Q: The only tryptophan in this target, a GNAT family N-acetyltransferase from Arsenicicoccus, sits on a helix at a site that also includes a glycine-rich loop. The binder is a 64-residue minibinder.

Target sequence: MTDVQVTNNPEQHRYEARIDGELAGFAEYQLTDDLAEFTHTEVDPAFEGKGVGSALARYGLDDVREQGTRKVKPTCPFIKGWIERHREYEPLVYGG

Starting binder: SSDEEFIKYAKSTAREMMKSLGAPDENSEVFKAYMIFKIALDENPAEAKEAFEEFKEAYEKAKA

The two are predicted to dock like this:
Amino acid sequence: MTDVQVTNNPEQHRYEARIDGELAGFAEYQLTDDLAEFTHTEVDPAFEGKGVGSALARYGLDDVREQGTRKVKPTCPFIKGWIERHREYEPLVYGG
Amino acid sequence: SSDEEFIKYAKSTAREMMKSLGAPDENSEVFKAYMIFKIALDENPAEAKEAFEEFKEAYEKAKA
């Protein structure tokens, strides 16, 4: 069982996914007062197929929702497609 | 295992097929099918075989 640990790195403006302490991927964002734009998601090829991208999407969207101050603008294709498959997150999407 | 071999084959094959199309538009049917396949592979590999077949169909339409 692969254990993906996601943390927020606000200094680098990204959520980071780690497996056994190794950086496996990240989801970059840009913030305004009322908007969290997810701009780029990258999963290291060595870690593909381990749920890294989905962990980034779920954690990041949950974090934005829990803070309650922002809507999401998913310009990253992976996050955009992920939300289309997890429509419970659609109310969080800006303009959506 | 055969599932691991399928995953490696499908990932590399899908990547090469998309490369051969020359960066299709993100709103195209083939790009959407590719993203559905990649998300399935990441979340639920058991669903990835079906998503891969649907991606291959979309690829053939885009190539034609």

What kind of evidence is there for judging substitutions?

A: Every structure and binding effect here is computed, and none is measured.

Q: Estimate whether E43K, in the binder's second helix, improves, impairs or maintains binding.

A: It likely impairs binding. The substitution reverses a charge, but neither the starting binder nor this variant can be placed reliably on the target, so contacts cannot explain the result. The start remains the working design.

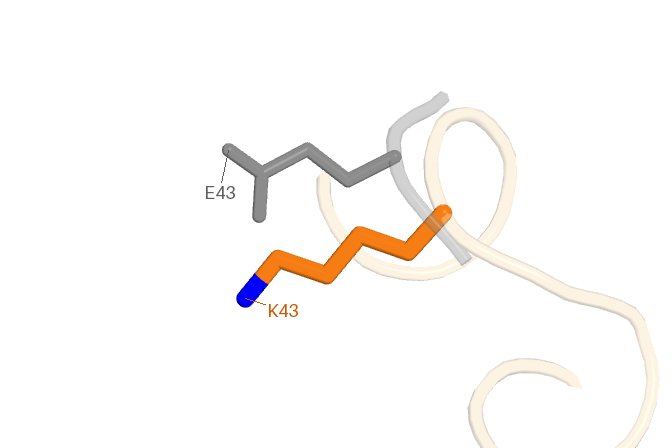
E43K, with the old binder laid onto the new pose, the old side chain gray and the new one orange; target residues, blue in close-ups, are too distant to appear here. Here and below, any dashes link polar atoms that lie close in one sampled model; the description keeps to bonds found in a majority of the models.

Q: Would swapping the working design for the I39Y variant improve binding?

A: No, it is a predicted setback. A branched hydrophobic side chain on the second helix becomes a larger aromatic one with a polar tip. The binding position is uncertain both before and after, which leaves the cause open. I39 stays.

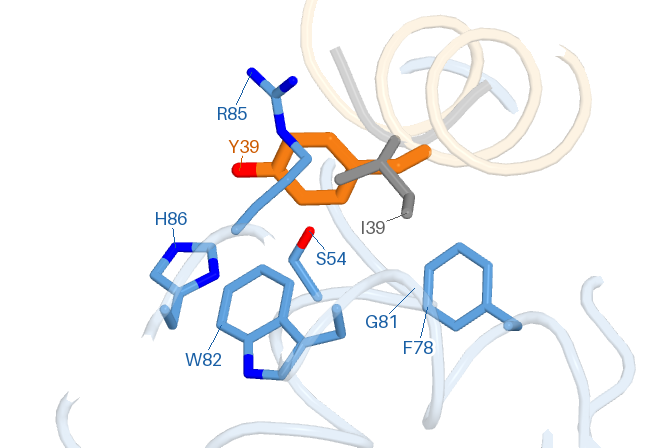
I39Y with target residues S54, F78, G81, W82, R85 and H86.

Q: True or false: K11A, in the first helix, would cost some binding.

A: False; it is predicted to gain a great deal. The binder now has a well-defined modelled position, with A11 just grazing target E48. There are no reliable earlier contacts for comparison, but the long lysine may obstruct a close approach despite its attraction to glutamate. K11A enters the working design.

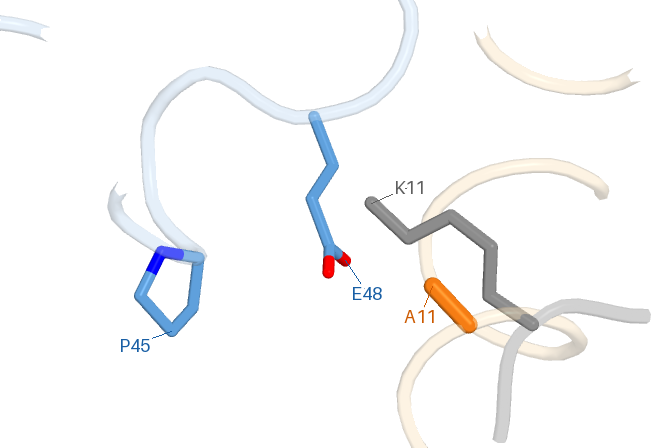
K11A with target residues P45 and E48.

Q: Might the A23G variant be expected to bind more poorly?

A: No; predicted binding is similar. This loop position makes no lasting contact with the target as either residue, and glycine's extra flexibility seems to matter little. A23 is kept.

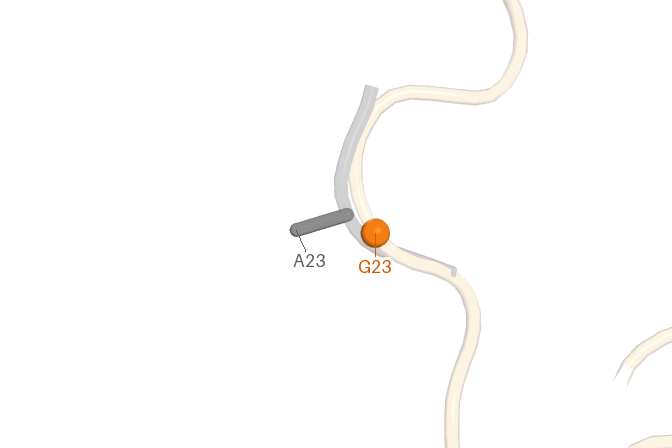
A23G, with no target residue near enough to draw.

Q: Relative to the working design, is the Y34L variant a tighter or a looser binder?

A: Neither; its expected affinity is about the same. Neither side chain on this part of the second helix steadily touches the target. Elsewhere, binder A11 settles against target E48. Binder D42 bonds to the backbone of target G51 through its side chain instead of its own backbone, and loses a hydrogen bond to target V52 and its packing against G53. These shifts bring no evident net benefit, and Y34 stays.

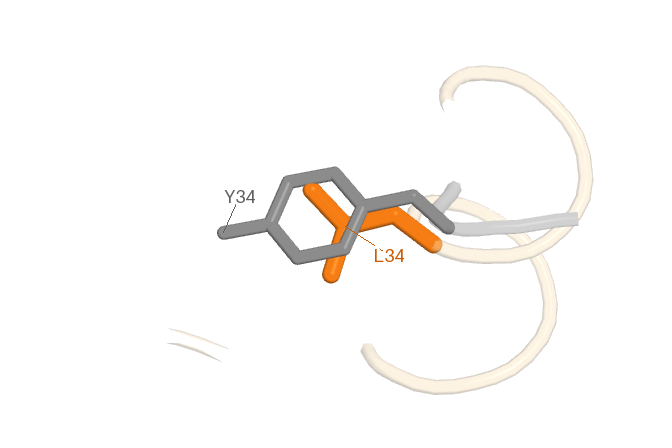
Y34L, with no target residue in range.

Q: Estimate what I36V, also in the second helix, does to binding.

A: It likely maintains it. I36 only brushes target R85, and valine, one carbon smaller, loses that touch. So marginal a contact appears to contribute little. The working design keeps I36.

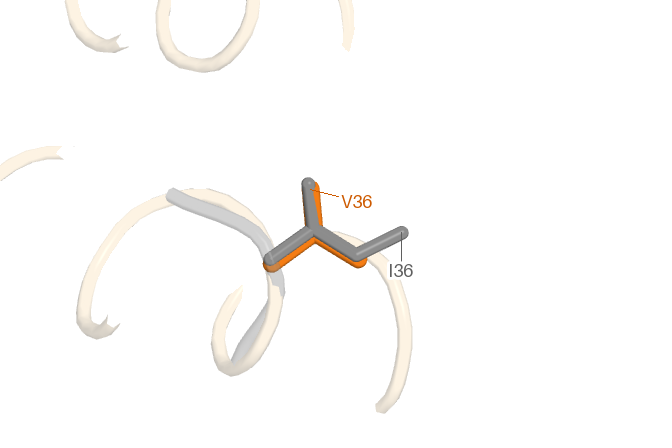
I36V, with no target residue close enough to show.

Q: Would moving to the D42M variant be an improvement?

A: No, a large setback is predicted. From the second helix, D42 hydrogen-bonds to the backbone of target V52, G53 and S54, and to the S54 side chain. It also makes a backbone-to-backbone bond with target G51 and rests against G51, G53 and F78. With methionine, the binder has no dependable placement. Target V52 to S54 begin a helix, where exposed backbone NH groups suit a small carboxylate, and methionine probably cannot supply those bonds. D42 stays.

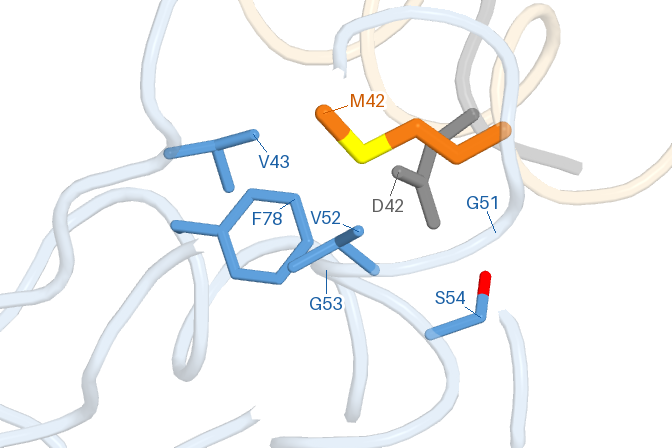
D42M with target residues V43, G51, V52, G53, S54 and F78.

Q: True or false: D42Y would cost some binding.

A: True, and the predicted loss is large. Aspartate's hydrogen-bond network again gives way to an uncertain binding position. Tyrosine has a hydroxyl, but it is uncharged and sits at the end of a bulky ring. Together, the two substitutions suggest that this spot needs a short, negatively charged acceptor, and D42 is retained.

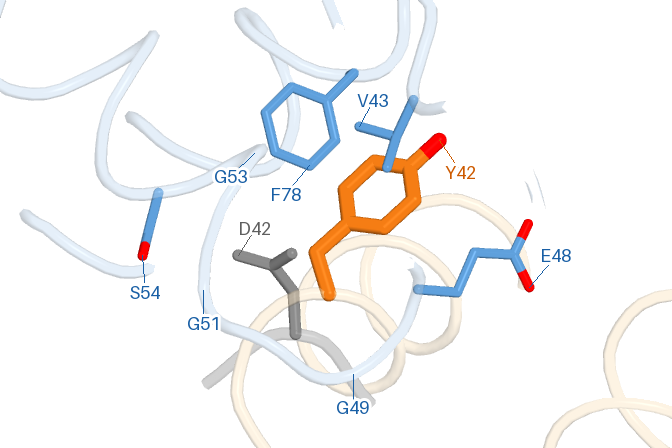
D42Y with target residues V43, E48, G49, G51, G53, S54 and F78.

Q: Might the loop substitution E26V be expected to weaken binding?

A: No; modelled binding is similar. E26 lies against target P77, whereas the shorter valine hardly reaches it. Binder A11 and D42 shift just as they do with Y34L. Neither the charge nor the fuller proline contact seems essential, but there is no gain, so E26 stays.

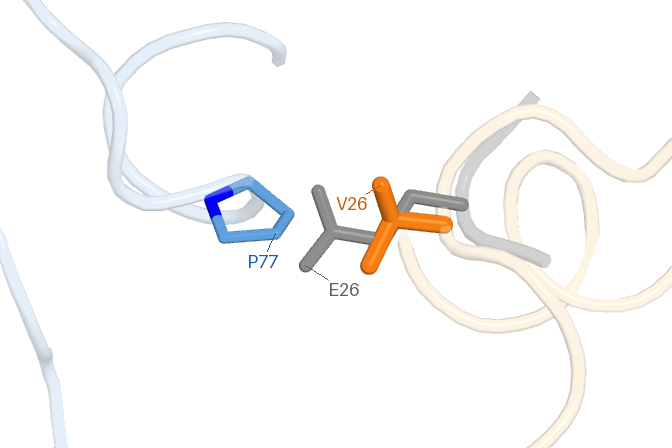
E26V with target residue P77.

Q: Is the R15H variant tighter or looser than the working design?

A: Looser, by prediction. R15 reaches from the first helix to lie against target P45 and form a salt bridge with target E48. Histidine keeps neither contact, probably because it is shorter and mostly uncharged at neutral pH. R15 is kept.

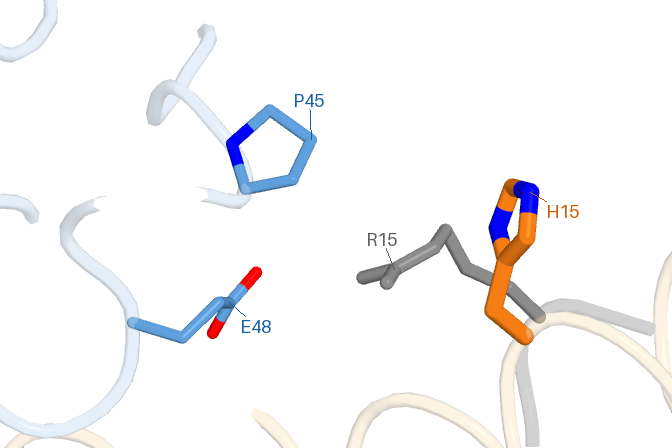
R15H with target residues P45 and E48.

Q: Estimate whether A11Y improves, impairs or maintains binding.

A: It likely impairs it. Tyrosine presses against target E48, which alanine only grazes, but binder R15 loses its salt bridge to that residue. Binder D42 gains a side-chain bond to the backbone of target G51, yet ends up near the like charge of E48 and stops packing against G53 and F78. Since lysine and tyrosine both fare worse than alanine, position 11 seems to need a small residue that leaves room for its neighbours' contacts. A11 stays.

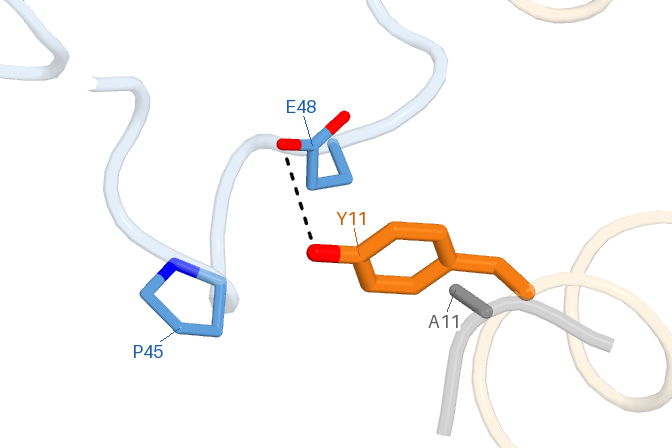
A11Y with target residues P45 and E48.

Q: Would swapping the working design for the N44D variant improve binding?

A: Yes, an improvement is predicted. This position, in the loop after the second helix, has no persistent target contact before or after. Binder A11 now rests against target E48, while binder D42 switches to a side-chain bond with the backbone of target G51 and loses its V52 bond and G53 packing. The same shifts accompany Y34L and E26V without a benefit, so they do not explain this one. Aspartate often stabilizes the start of a helix and may do so for the binder's third, though that is an inference. N44D joins K11A in the working design.

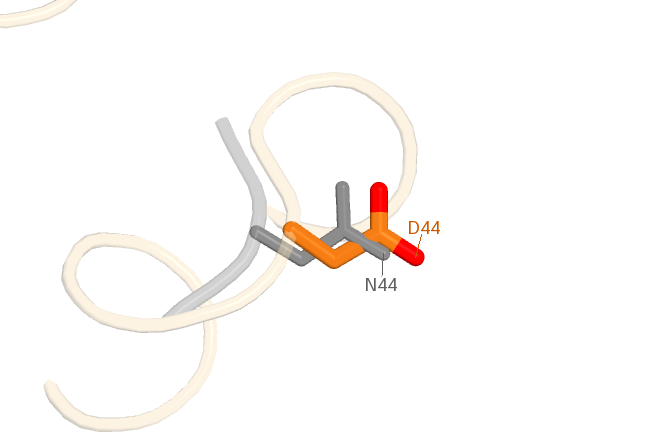
N44D, with no target residue near enough to appear.

Q: True or false: M17H, in the first helix, would cost some binding.

A: False; binding is predicted to hold. Neither methionine nor histidine engages the target steadily. Binder K38 comes to lie against target F78, with no clear overall effect. M17 stays.

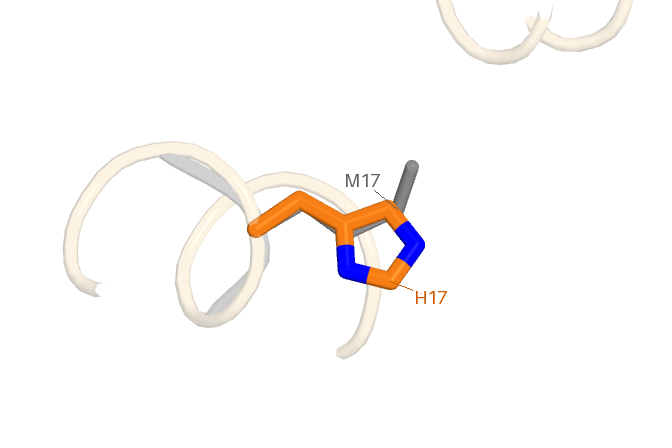
M17H, with no target residue within drawing distance.

Q: Might the E47Q variant be expected to bind more poorly?

A: Yes, poorer binding is expected. E47, on the third helix, forms a salt bridge with target R85. Glutamine is nearly the same size and still hydrogen-bonds to that arginine, so the loss most plausibly comes from removing the negative charge. E47 is retained.

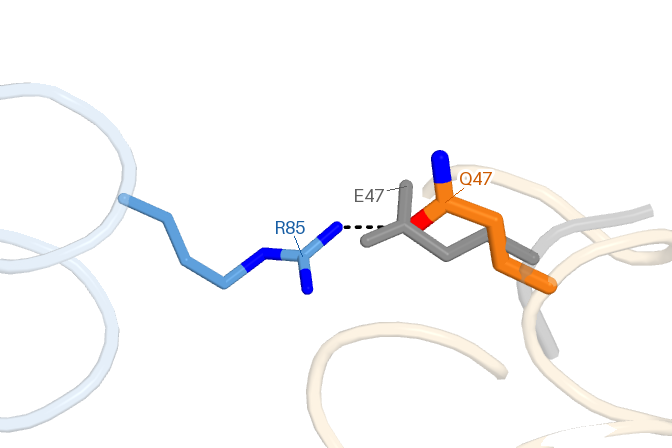
E47Q with target residue R85.

Q: Relative to the working design, does P45I, at the start of the binder's third helix, make it tighter or looser?

A: Tighter, according to the prediction. Neither proline nor isoleucine has a lasting target contact here, so the interface offers no direct explanation. Freeing the backbone from proline's ring might let nearby binder residues sit more favorably. P45I is carried forward with K11A and N44D.

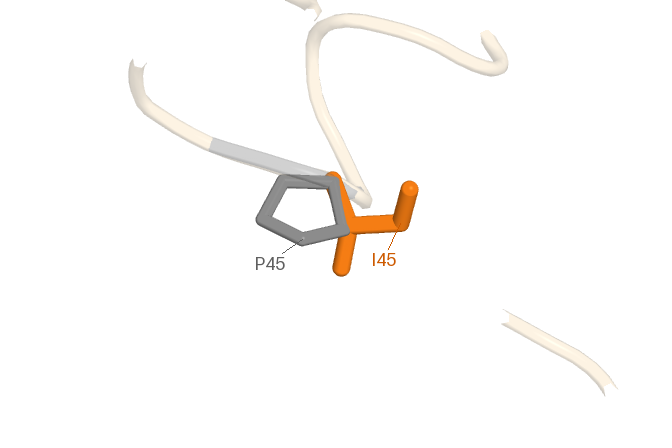
Binder substitution P45I, with no target residue close enough to draw.

Q: Estimate the effect of K38R, in the second helix.

A: It likely maintains binding. Lysine skims target F78, while arginine, with its broad, flat end, lies more fully against it. Binder D42 also gains packing against target S54. The added contact brings no clear predicted advantage, so K38 stays.

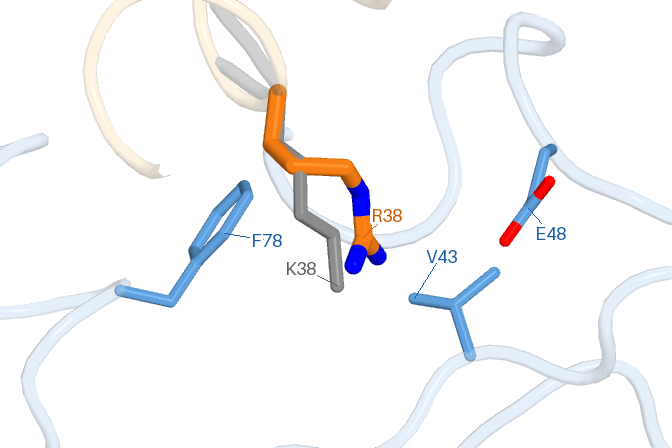
K38R with target residues V43, E48 and F78.

Q: Which design comes out best overall?

A: The one combining K11A, N44D and P45I. It is predicted to bind far better than the start, and its interface is modelled with confidence.

Final binder: SSDEEFIKYAASTAREMMKSLGAPDENSEVFKAYMIFKIALDEDIAEAKEAFEEFKEAYEKAKA

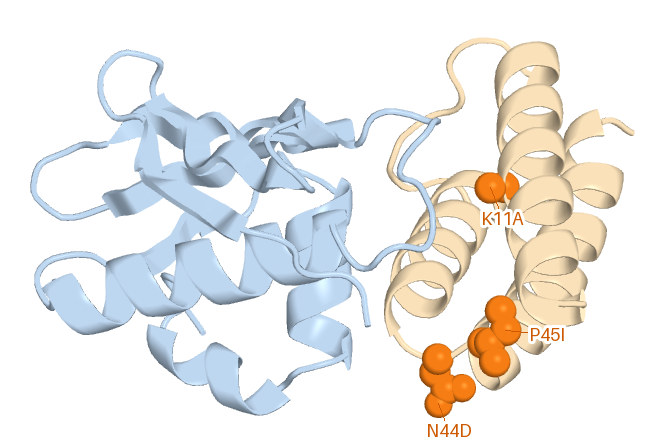
The whole final complex, with the target pale blue, the binder pale orange and the side chains that differ from the start as orange spheres.

Q: What does this target want from a binder?

A: The predictions favor an aspartate at binder position 42, hydrogen-bonding to the backbone of target G51, G53 and S54. They also favor two charge pairs: a long, positive R15 meeting target E48, and a negative E47 meeting target R85. Position 11 does best with a small alanine beside target E48.

In the final model, binder E43 also forms a salt bridge with target R85 and hydrogen-bonds to S54, W82 and H86. Binder F31, M35 and I39 make a hydrophobic face across target P77, F78, G81 and W82, while binder L41 rests on target G49 and binder E26 on P77. This fits the predicted setbacks for E43K and I39Y, although those variants lack reliable structures, and the roles of F31, M35 and L41 rest on modelled contacts alone. Away from direct contact, the predictions prefer D44 and I45 in the binder, for uncertain reasons.

They argue against long or bulky residues at binder positions 11 and 42, tyrosine at 39, and losing the charge at 15 or 47 or reversing it at 43. Extra packing is not enough to improve predicted binding, especially when it comes at the expense of a salt bridge.